Target, DUF523 domain-containing protein from bacteria: MYLVSACLLGLKTRFDGSKAALSGATTVPLEELIPVCPEQLGGLSTPRLPSEIQGGRGEDVLKGTAPVLNSAGEDVTGYFLQGAEAVLYLAGLYKVKAAYLKDGSPSCGSCYTYDGTFSGRRFPGGTGVTAALLRKNGIPVFNEHDLFFRCSAADTKSRRKIT
Starting binder, an 85-residue minibinder: GFHLYFPRNRKLIMANRKANKKLRKKGVSKKKRDKLADETLEEFDKRIKKAKKEKGGELTEEEYDEIYQEVKKELIKKAEKLANQ

The predicted pose of the binder on its target:
Amino acid sequence: MYLVSACLLGLKTRFDGSKAALSGATTVPLEELIPVCPEQLGGLSTPRLPSEIQGGRGEDVLKGTAPVLNSAGEDVTGYFLQGAEAVLYLAGLYKVKAAYLKDGSPSCGSCYTYDGTFSGRRFPGGTGVTAALLRKNGIPVFNEHDLFFRCSAADTKSRRKIT
Amino acid sequence: GFHLYFPRNRKLIMANRKANKKLRKKGVSKKKRDKLADETLEEFDKRIKKAKKEKGGELTEEEYDEIYQEVKKELIKKAEKLANQ
Repeated sequence: MYLVSACLLGLKTRFDGSKAALSGATTVPLEELIPVCPEQLGGLSTPRLPSEIQGGRGEDVLKGTAPVLNSAGEDVTGYFLQGAEAVLYLAGLYKVKAAYLKDGSPSCGSCYTYDGTFSGRRFPGGTGVTAALLRKNGIPVFNEHDLFFRCSAADTKSRRKIT
Repeated sequence: GFHLYFPRNRKLIMANRKANKKLRKKGVSKKKRDKLADETLEEFDKRIKKAKKEKGGELTEEEYDEIYQEVKKELIKKAEKLANQ
């Protein structure tokens, strides 16, 4: 069993009510995927204001040395912590082997997050709060590029459509 | 294999956040603030492990809260001393 960000499977769970699903086959059978949205599990609505970690990464949020703010300046750190705990609980309950989480997310980012300025500037090596908690507990975290086979103009391999 | 883990430290993380914000406004260095935050969480984990061992089982919500309140009081005292240096 594996965790997956719900938006990557076509659920409309992103902050703006959009999805992030890519077309094509997954590298993991769909029946082994457990969809989660840490921000919704933490009690945040959809739609909601976008959020960014301030002056750090998810590991710093887990220590209490960096907050998560939304674009209106409201402190949403507690919601992010509660969502991360819920996802870790599910990871234990289902004995998950790894997670495939949406990169760039302040909850789910594994290779980058945004830098806290709400300017679209990336923080390479930044981690989301849920991604950091899972990794701290020995659960590998990958992103959408590890879940879906890439399709390029030069690469026309067969793919299974996710609906 | 994985153990079911449900962290009992979220309140203490939020207490660390409050202390860290106050210390930052007082000009305390990031290195000192991070050290206090880490030590506080480590002390909580130590006391939880010790209490589970002495009881021979899982703690109640009240027992978790008692340990949290003890560690939080110590955090506040240490933060006040650090802010006044």

Every structure and every binding effect discussed here is computed, not measured.

Look first at the target's site. One helix ends at V61, L62 and K63, a loop runs through G64, T65, A66 and P67, and D75 leads into a second helix carrying T77, G78, L81, Q82, E85, L88 and Y89. The surface is mixed: greasy at L62, L81, L88 and Y89, positive at K63, negative at D75 and E85.

The starting binder lays its helix 1 across most of this. L4 and F6 touch Y89, P7 touches E85, R10 pairs with E85, I13 sits against L62 and L81, and R17 reaches D75. Helix 2 adds D38 and L41, both at K63. Each step below changes the running best, which at first is this starting binder.

Step 1: R17→L with V71→T

Problem: Sort this pair of mutations, R17→L in the binder's helix 1 and V71→T in its helix 3, into one of three bins: stronger binder, weaker binder, or no change.

Solution: Stronger binder, by prediction, and the pair joins the running best. R17 rests on the target's G64 and P67 and forms a salt bridge with D75. L17 gives up that charge pair but keeps the backbone hydrogen bond to G64 and now touches A66 and T77 as well. Perhaps a greasy side chain suits this small patch better than a charged one. Residue 71 has no steady target contact before or after, yet the two mutations arrive together, so their shares can't be separated.

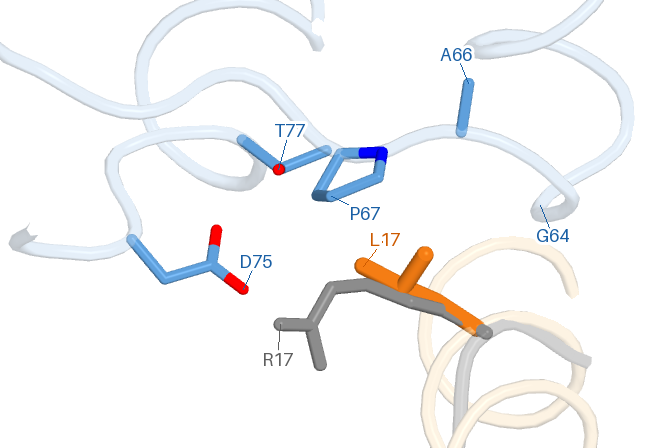
Close-up of R17→L, old side chain gray, new one orange, and target residues G64, A66, P67, D75 and T77 blue. In every panel, a dashed line is a polar contact in that particular model; a bond that most other predictions lack is treated as absent in the text.

Step 2: F6→Q

Problem: Does the binder bind the target better with F6→Q, near the start of helix 1?

Solution: No, about the same in the model, so F6 stays. The phenylalanine lies against the target's Y89, one aromatic ring near another. Q6 is polar and finds no steady partner. Meanwhile the neighboring Y5 picks up a contact with E85, which may make up for the loss.

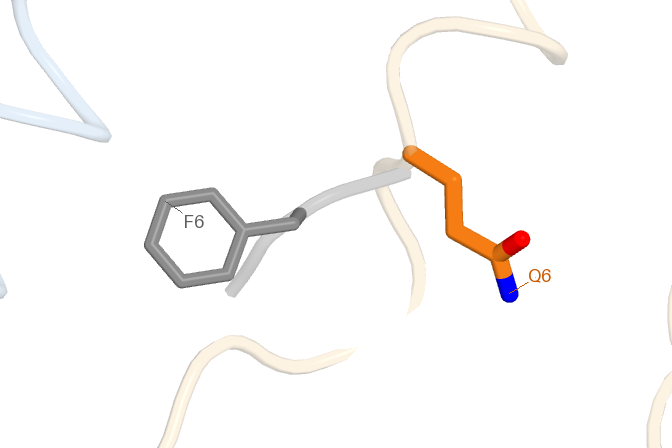
Close-up of F6→Q, with the old binder laid onto the new pose and no target residue close enough to be drawn.

Step 3: K46→R

Problem: Tell me whether K46→R, in helix 2, leaves the binder binding the target better or worse than the running best.

Solution: Better, the computation says, and R46 is carried forward. Now ask why, and the contacts go quiet: neither the lysine nor the arginine steadily touches the target, and both are positively charged. What changes lies far along the chain, where F2 gains V96 and L4 gains L88. How residue 46 would bring that about, the contacts don't show.

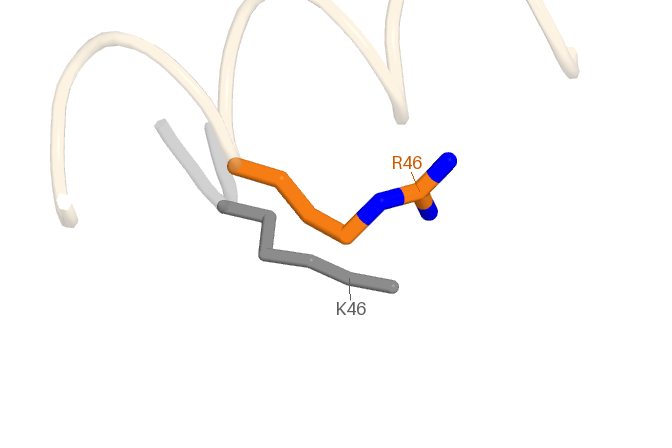
Close-up of K46→R, with no target residue close enough to be drawn.

Step 4: F2→L

Problem: Would you expect F2→L, at the very start of helix 1, to help this binder engage the target?

Solution: No, engagement seems unaffected in the prediction, and F2 remains. In the running best F2 touches A91, G92, K95 and V96 on the target. L2, smaller and not aromatic, holds none of them steadily, while M14 gains G78. It may be that these contacts at the binder's tip carry little weight in the model.

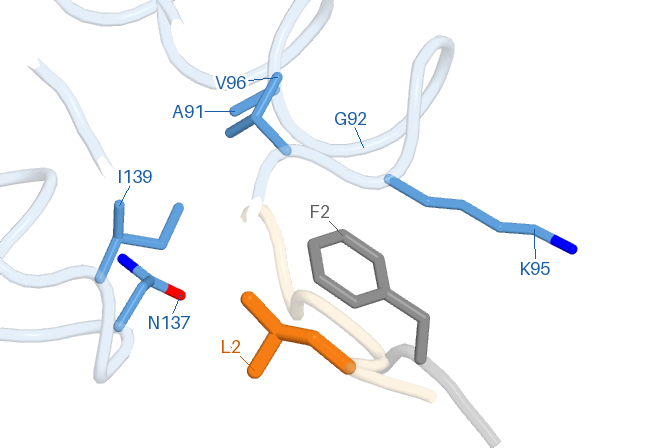
Close-up of F2→L, with target residues A91, G92, K95, V96, N137 and I139.

Step 5: L4→Q with N20→I

Problem: Sort L4→Q and N20→I, both in helix 1, into one of three bins: stronger binder, weaker binder, or no change.

Solution: Weaker binder, as modelled, so neither mutation is kept. L4 nestles against L88, A91 and G92; Q4 has no steady contact, plausibly because a polar side chain gains little on that greasy surface. Nearby, F2 loses K95 and V96, and Y5 loses its backbone hydrogen bond to N137. Residue 20 only grazes G64 and T65, whether asparagine or isoleucine. That points toward position 4, but the pair was never split, so the blame stays shared.

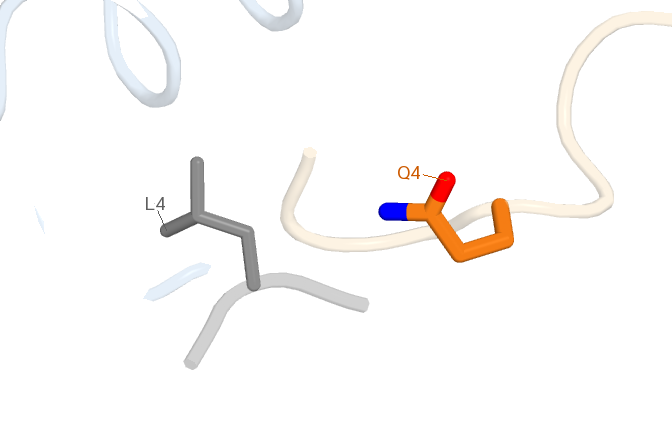
Close-up of L4→Q, with the old binder laid onto the new pose and no target residue close enough to be drawn.

Step 6: F2→Y with R10→L

Problem: Does the binder bind the target better with F2→Y and R10→L, two mutations in helix 1?

Solution: No, far worse by prediction, and the running best stands. R10 touches L81, Q82 and E85 and forms a salt bridge with E85. L10 keeps only L81; having no charge, it can't answer the glutamate, a likely part of the trouble. Y2 loses all the steady contacts F2 had. The whole binder also shifts, and L4 and F6 lose their contacts with L88 and Y89. With two mutations at once, neither can be singled out here.

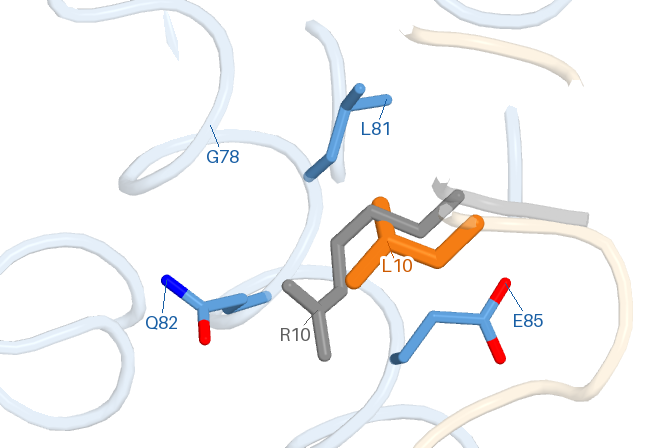
Close-up of R10→L, with target residues G78, L81, Q82 and E85.

Step 7: L4→F with L41→K

Problem: Tell me whether L4→F in helix 1 and L41→K in helix 2 together leave the binder binding the target better or worse than the running best.

Solution: Worse, and by a wide margin in the computed ranking; both are dropped. F4 is greasy like L4 but bulkier, and it holds none of the old contacts with L88, A91 and G92. L41 rests on the target's K63, whereas K41 sits close to K136, positive beside positive, which probably costs something. F2 and F6 lose contacts too. Which mutation does more harm remains open.

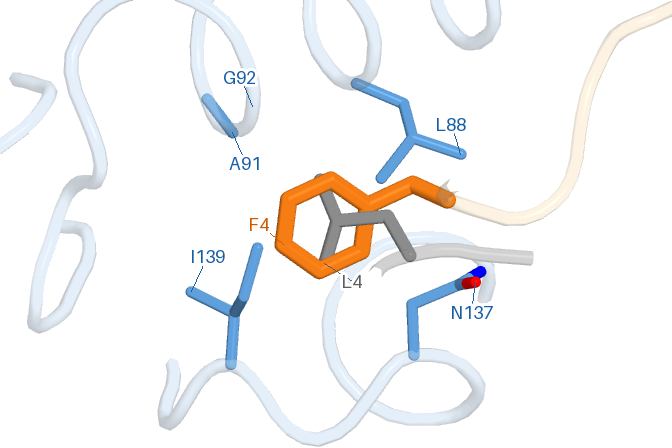
Close-up of L4→F, with target residues L88, A91, G92, N137 and I139.

Step 8: R10→M

Problem: Would you expect R10→M, alone this time, to help this binder engage the target?

Solution: No, it should hinder engagement severely, according to the model, so R10 stays. M10 still lies on L81 and Q82, so much of the greasy contact survives. What goes is E85 and its salt bridge, and the loss of that charge pair is the likeliest reason. The pose shifts as well: F2 and L4 lose target contacts, while Y5, F6 and N20 find new ones that don't appear to compensate.

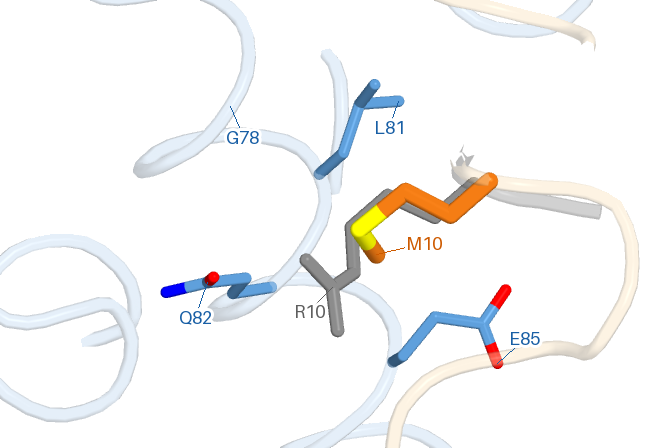
Close-up of R10→M, with target residues G78, L81, Q82 and E85.

Step 9: I13→T

Problem: Sort I13→T, in the middle of helix 1, into one of three bins: stronger binder, weaker binder, or no change.

Solution: Weaker binder, in the prediction, and I13 is retained. I13 sits against L62 and L81. T13 still touches both and even adds a hydrogen bond to the backbone of L62, so the local contacts don't explain the drop. Threonine is smaller and may fill the space less well. At the binder's tip, F2 and Y5 also lose contacts.

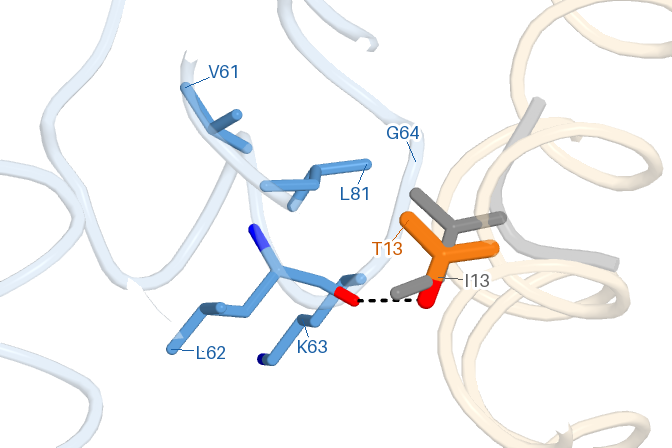
Close-up of I13→T, with target residues V61, L62, K63, G64 and L81.

Step 10: R10→E

Problem: Does the binder bind the target better with R10→E?

Solution: No, worse, the model predicts, and the arginine stays in place. R10 pairs its positive charge with E85 and also touches L81 and Q82. E10 puts a negative charge near that same negative residue and loses those contacts. Repulsion where there was attraction is the natural inference.

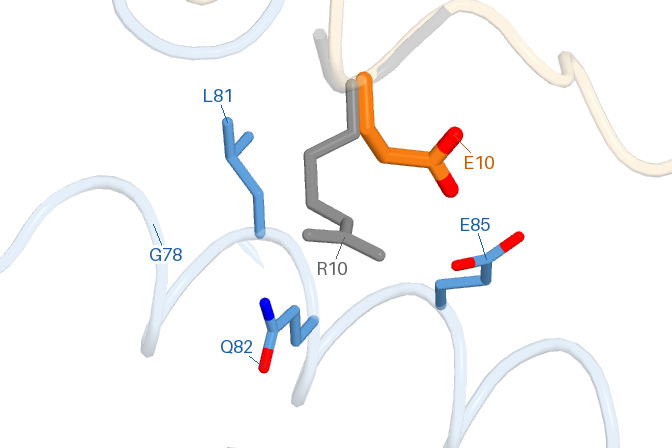
Close-up of R10→E, with target residues G78, L81, Q82 and E85.

Step 11: P7→S

Problem: Tell me whether P7→S, in the first turns of helix 1, leaves the binder binding the target better or worse than the running best.

Solution: Better, by prediction, and S7 enters the running best. Neither P7 nor S7 steadily touches the target at this stage. The neighbors rearrange instead: F2 leaves K95 and V96 for L88 and Y89, H3 gains Y89, and L4 lets go of L88. Proline constrains the backbone more than serine does, so the swap may let this end of the helix settle differently.

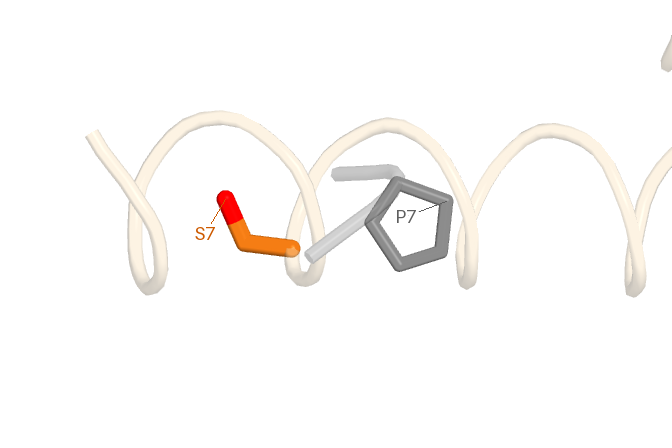
Close-up of P7→S, with the old binder laid onto the new pose and no target residue close enough to be drawn.

Step 12: D38→G

Problem: Would you expect D38→G, in helix 2, to help this binder engage the target?

Solution: No, it should hinder engagement badly, on the computed evidence, and D38 is kept. D38 touches the target's K63 and forms a salt bridge with it. Glycine has no side chain to offer that lysine, and the model no longer settles on a trustworthy arrangement of the two proteins. Losing the charge pair is a reasonable suspect.

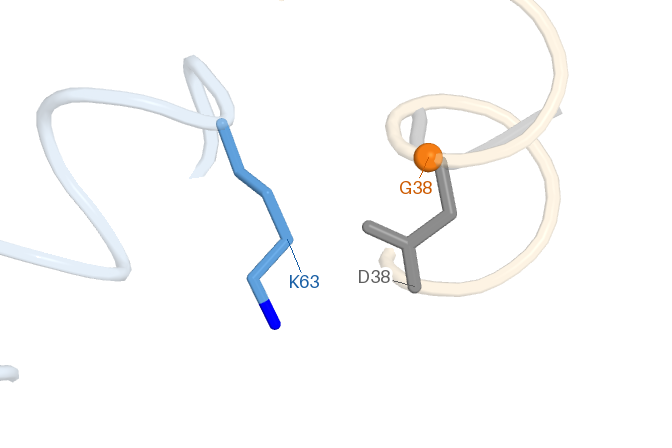
Close-up of D38→G, with target residue K63.

Step 13: F6→S with L41→Y

Problem: Sort F6→S in helix 1 and L41→Y in helix 2 into one of three bins: stronger binder, weaker binder, or no change.

Solution: Weaker binder, and by a large step in the prediction; both mutations are set aside. F6 now lies on E85 and L88, which the small, polar S6 only grazes. L41 trades its contact with K63 for a hydrogen bond from Y41 to K136. Elsewhere F2 loses Y89, R10 loses Q82 and D38 loses its packing against K63. The damage is spread over both helices, and the pair doesn't reveal its source.

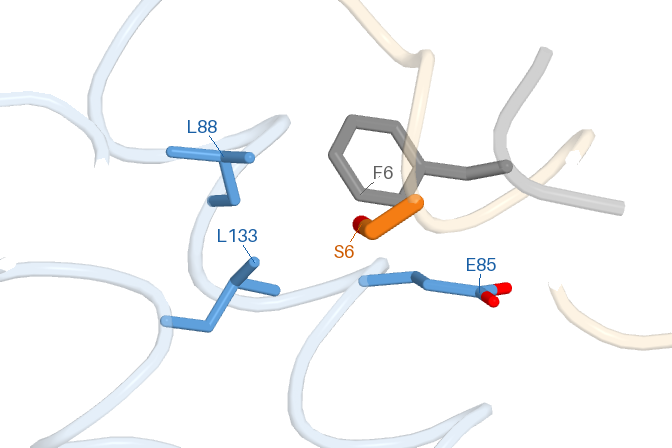
Close-up of F6→S, with the old binder laid onto the new pose and target residues E85, L88 and L133.

Step 14: I13→Q

Problem: Does the binder bind the target better with I13→Q?

Solution: No, about the same as modelled, so I13 stays. Like the threonine tried earlier, Q13 touches L62 and L81 and makes a hydrogen bond to the backbone of L62. Polarity alone, then, can't be what counts here. Glutamine is longer than threonine, and its extra reach may help it stand in for isoleucine.

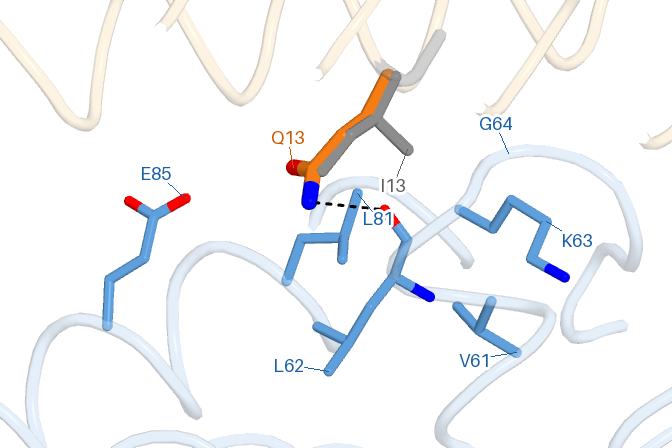
Close-up of I13→Q, with target residues V61, L62, K63, G64, L81 and E85.

Step 15: R10→Q

Problem: Tell me whether R10→Q leaves the binder binding the target better or worse than the running best.

Solution: Worse, and by far, in the computed ranking; R10 remains. Q10 is polar but uncharged, so it can't replace the salt bridge with E85. The binder is now placed differently on the target, with Q10 hydrogen-bonding to Q40 and to the backbone of C37, and touching L41 of the target. Losing the charge pair may be what loosens the original placement.

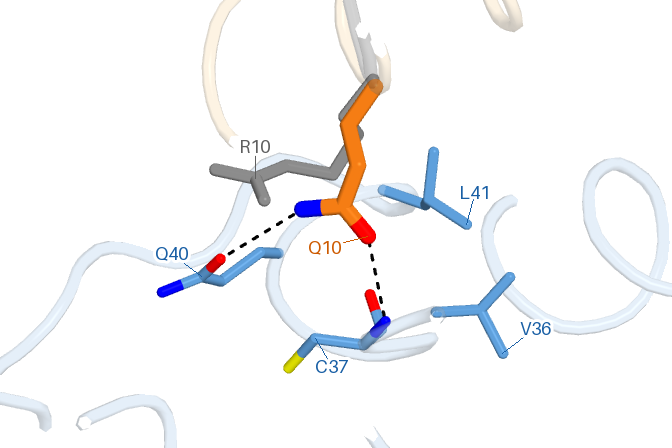
Close-up of R10→Q, with the old binder laid onto the new pose and target residues V36, C37, Q40 and L41.

The running best is now the overall best. It carries R17→L, V71→T, K46→R and P7→S, and it is predicted to bind far better than the starting binder.

Final binder: GFHLYFSRNRKLIMANLKANKKLRKKGVSKKKRDKLADETLEEFDRRIKKAKKEKGGELTEEEYDEIYQETKKELIKKAEKLANQ

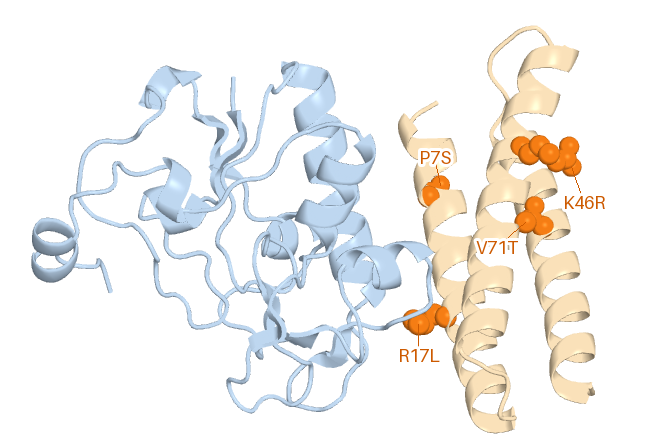
The whole final complex, target pale blue and binder pale orange, with the side chains that differ from the start shown as orange spheres.

So what does this target want from a binder? Above all, the predictions favor a positive arginine at position 10, facing E85. Leucine, methionine, glutamate and glutamine all do worse there, though leucine was tried only alongside another mutation. They also favor a negative residue at position 38 to meet K63; glycine is the one alternative tried.

Between these charges the site is greasier. Position 13 suits a side chain that covers L62 and L81: isoleucine and glutamine come out about equal, threonine worse. At position 17, leucine fits the patch of G64, A66, P67 and T77, although its gain came together with V71→T. Leucine at 41, against K63, looks worth keeping, but lysine and tyrosine were tested there only in pairs.

The tip of helix 1 is more forgiving, and harder to read. F2→L and F6→Q alone change little, while the changes at position 4 were tried only in company and fared poorly. Serine at 7 and arginine at 46 are favored without touching the target, a reminder that contacts don't explain everything. What the predictions warn against most clearly is removing the charge that answers E85 or K63.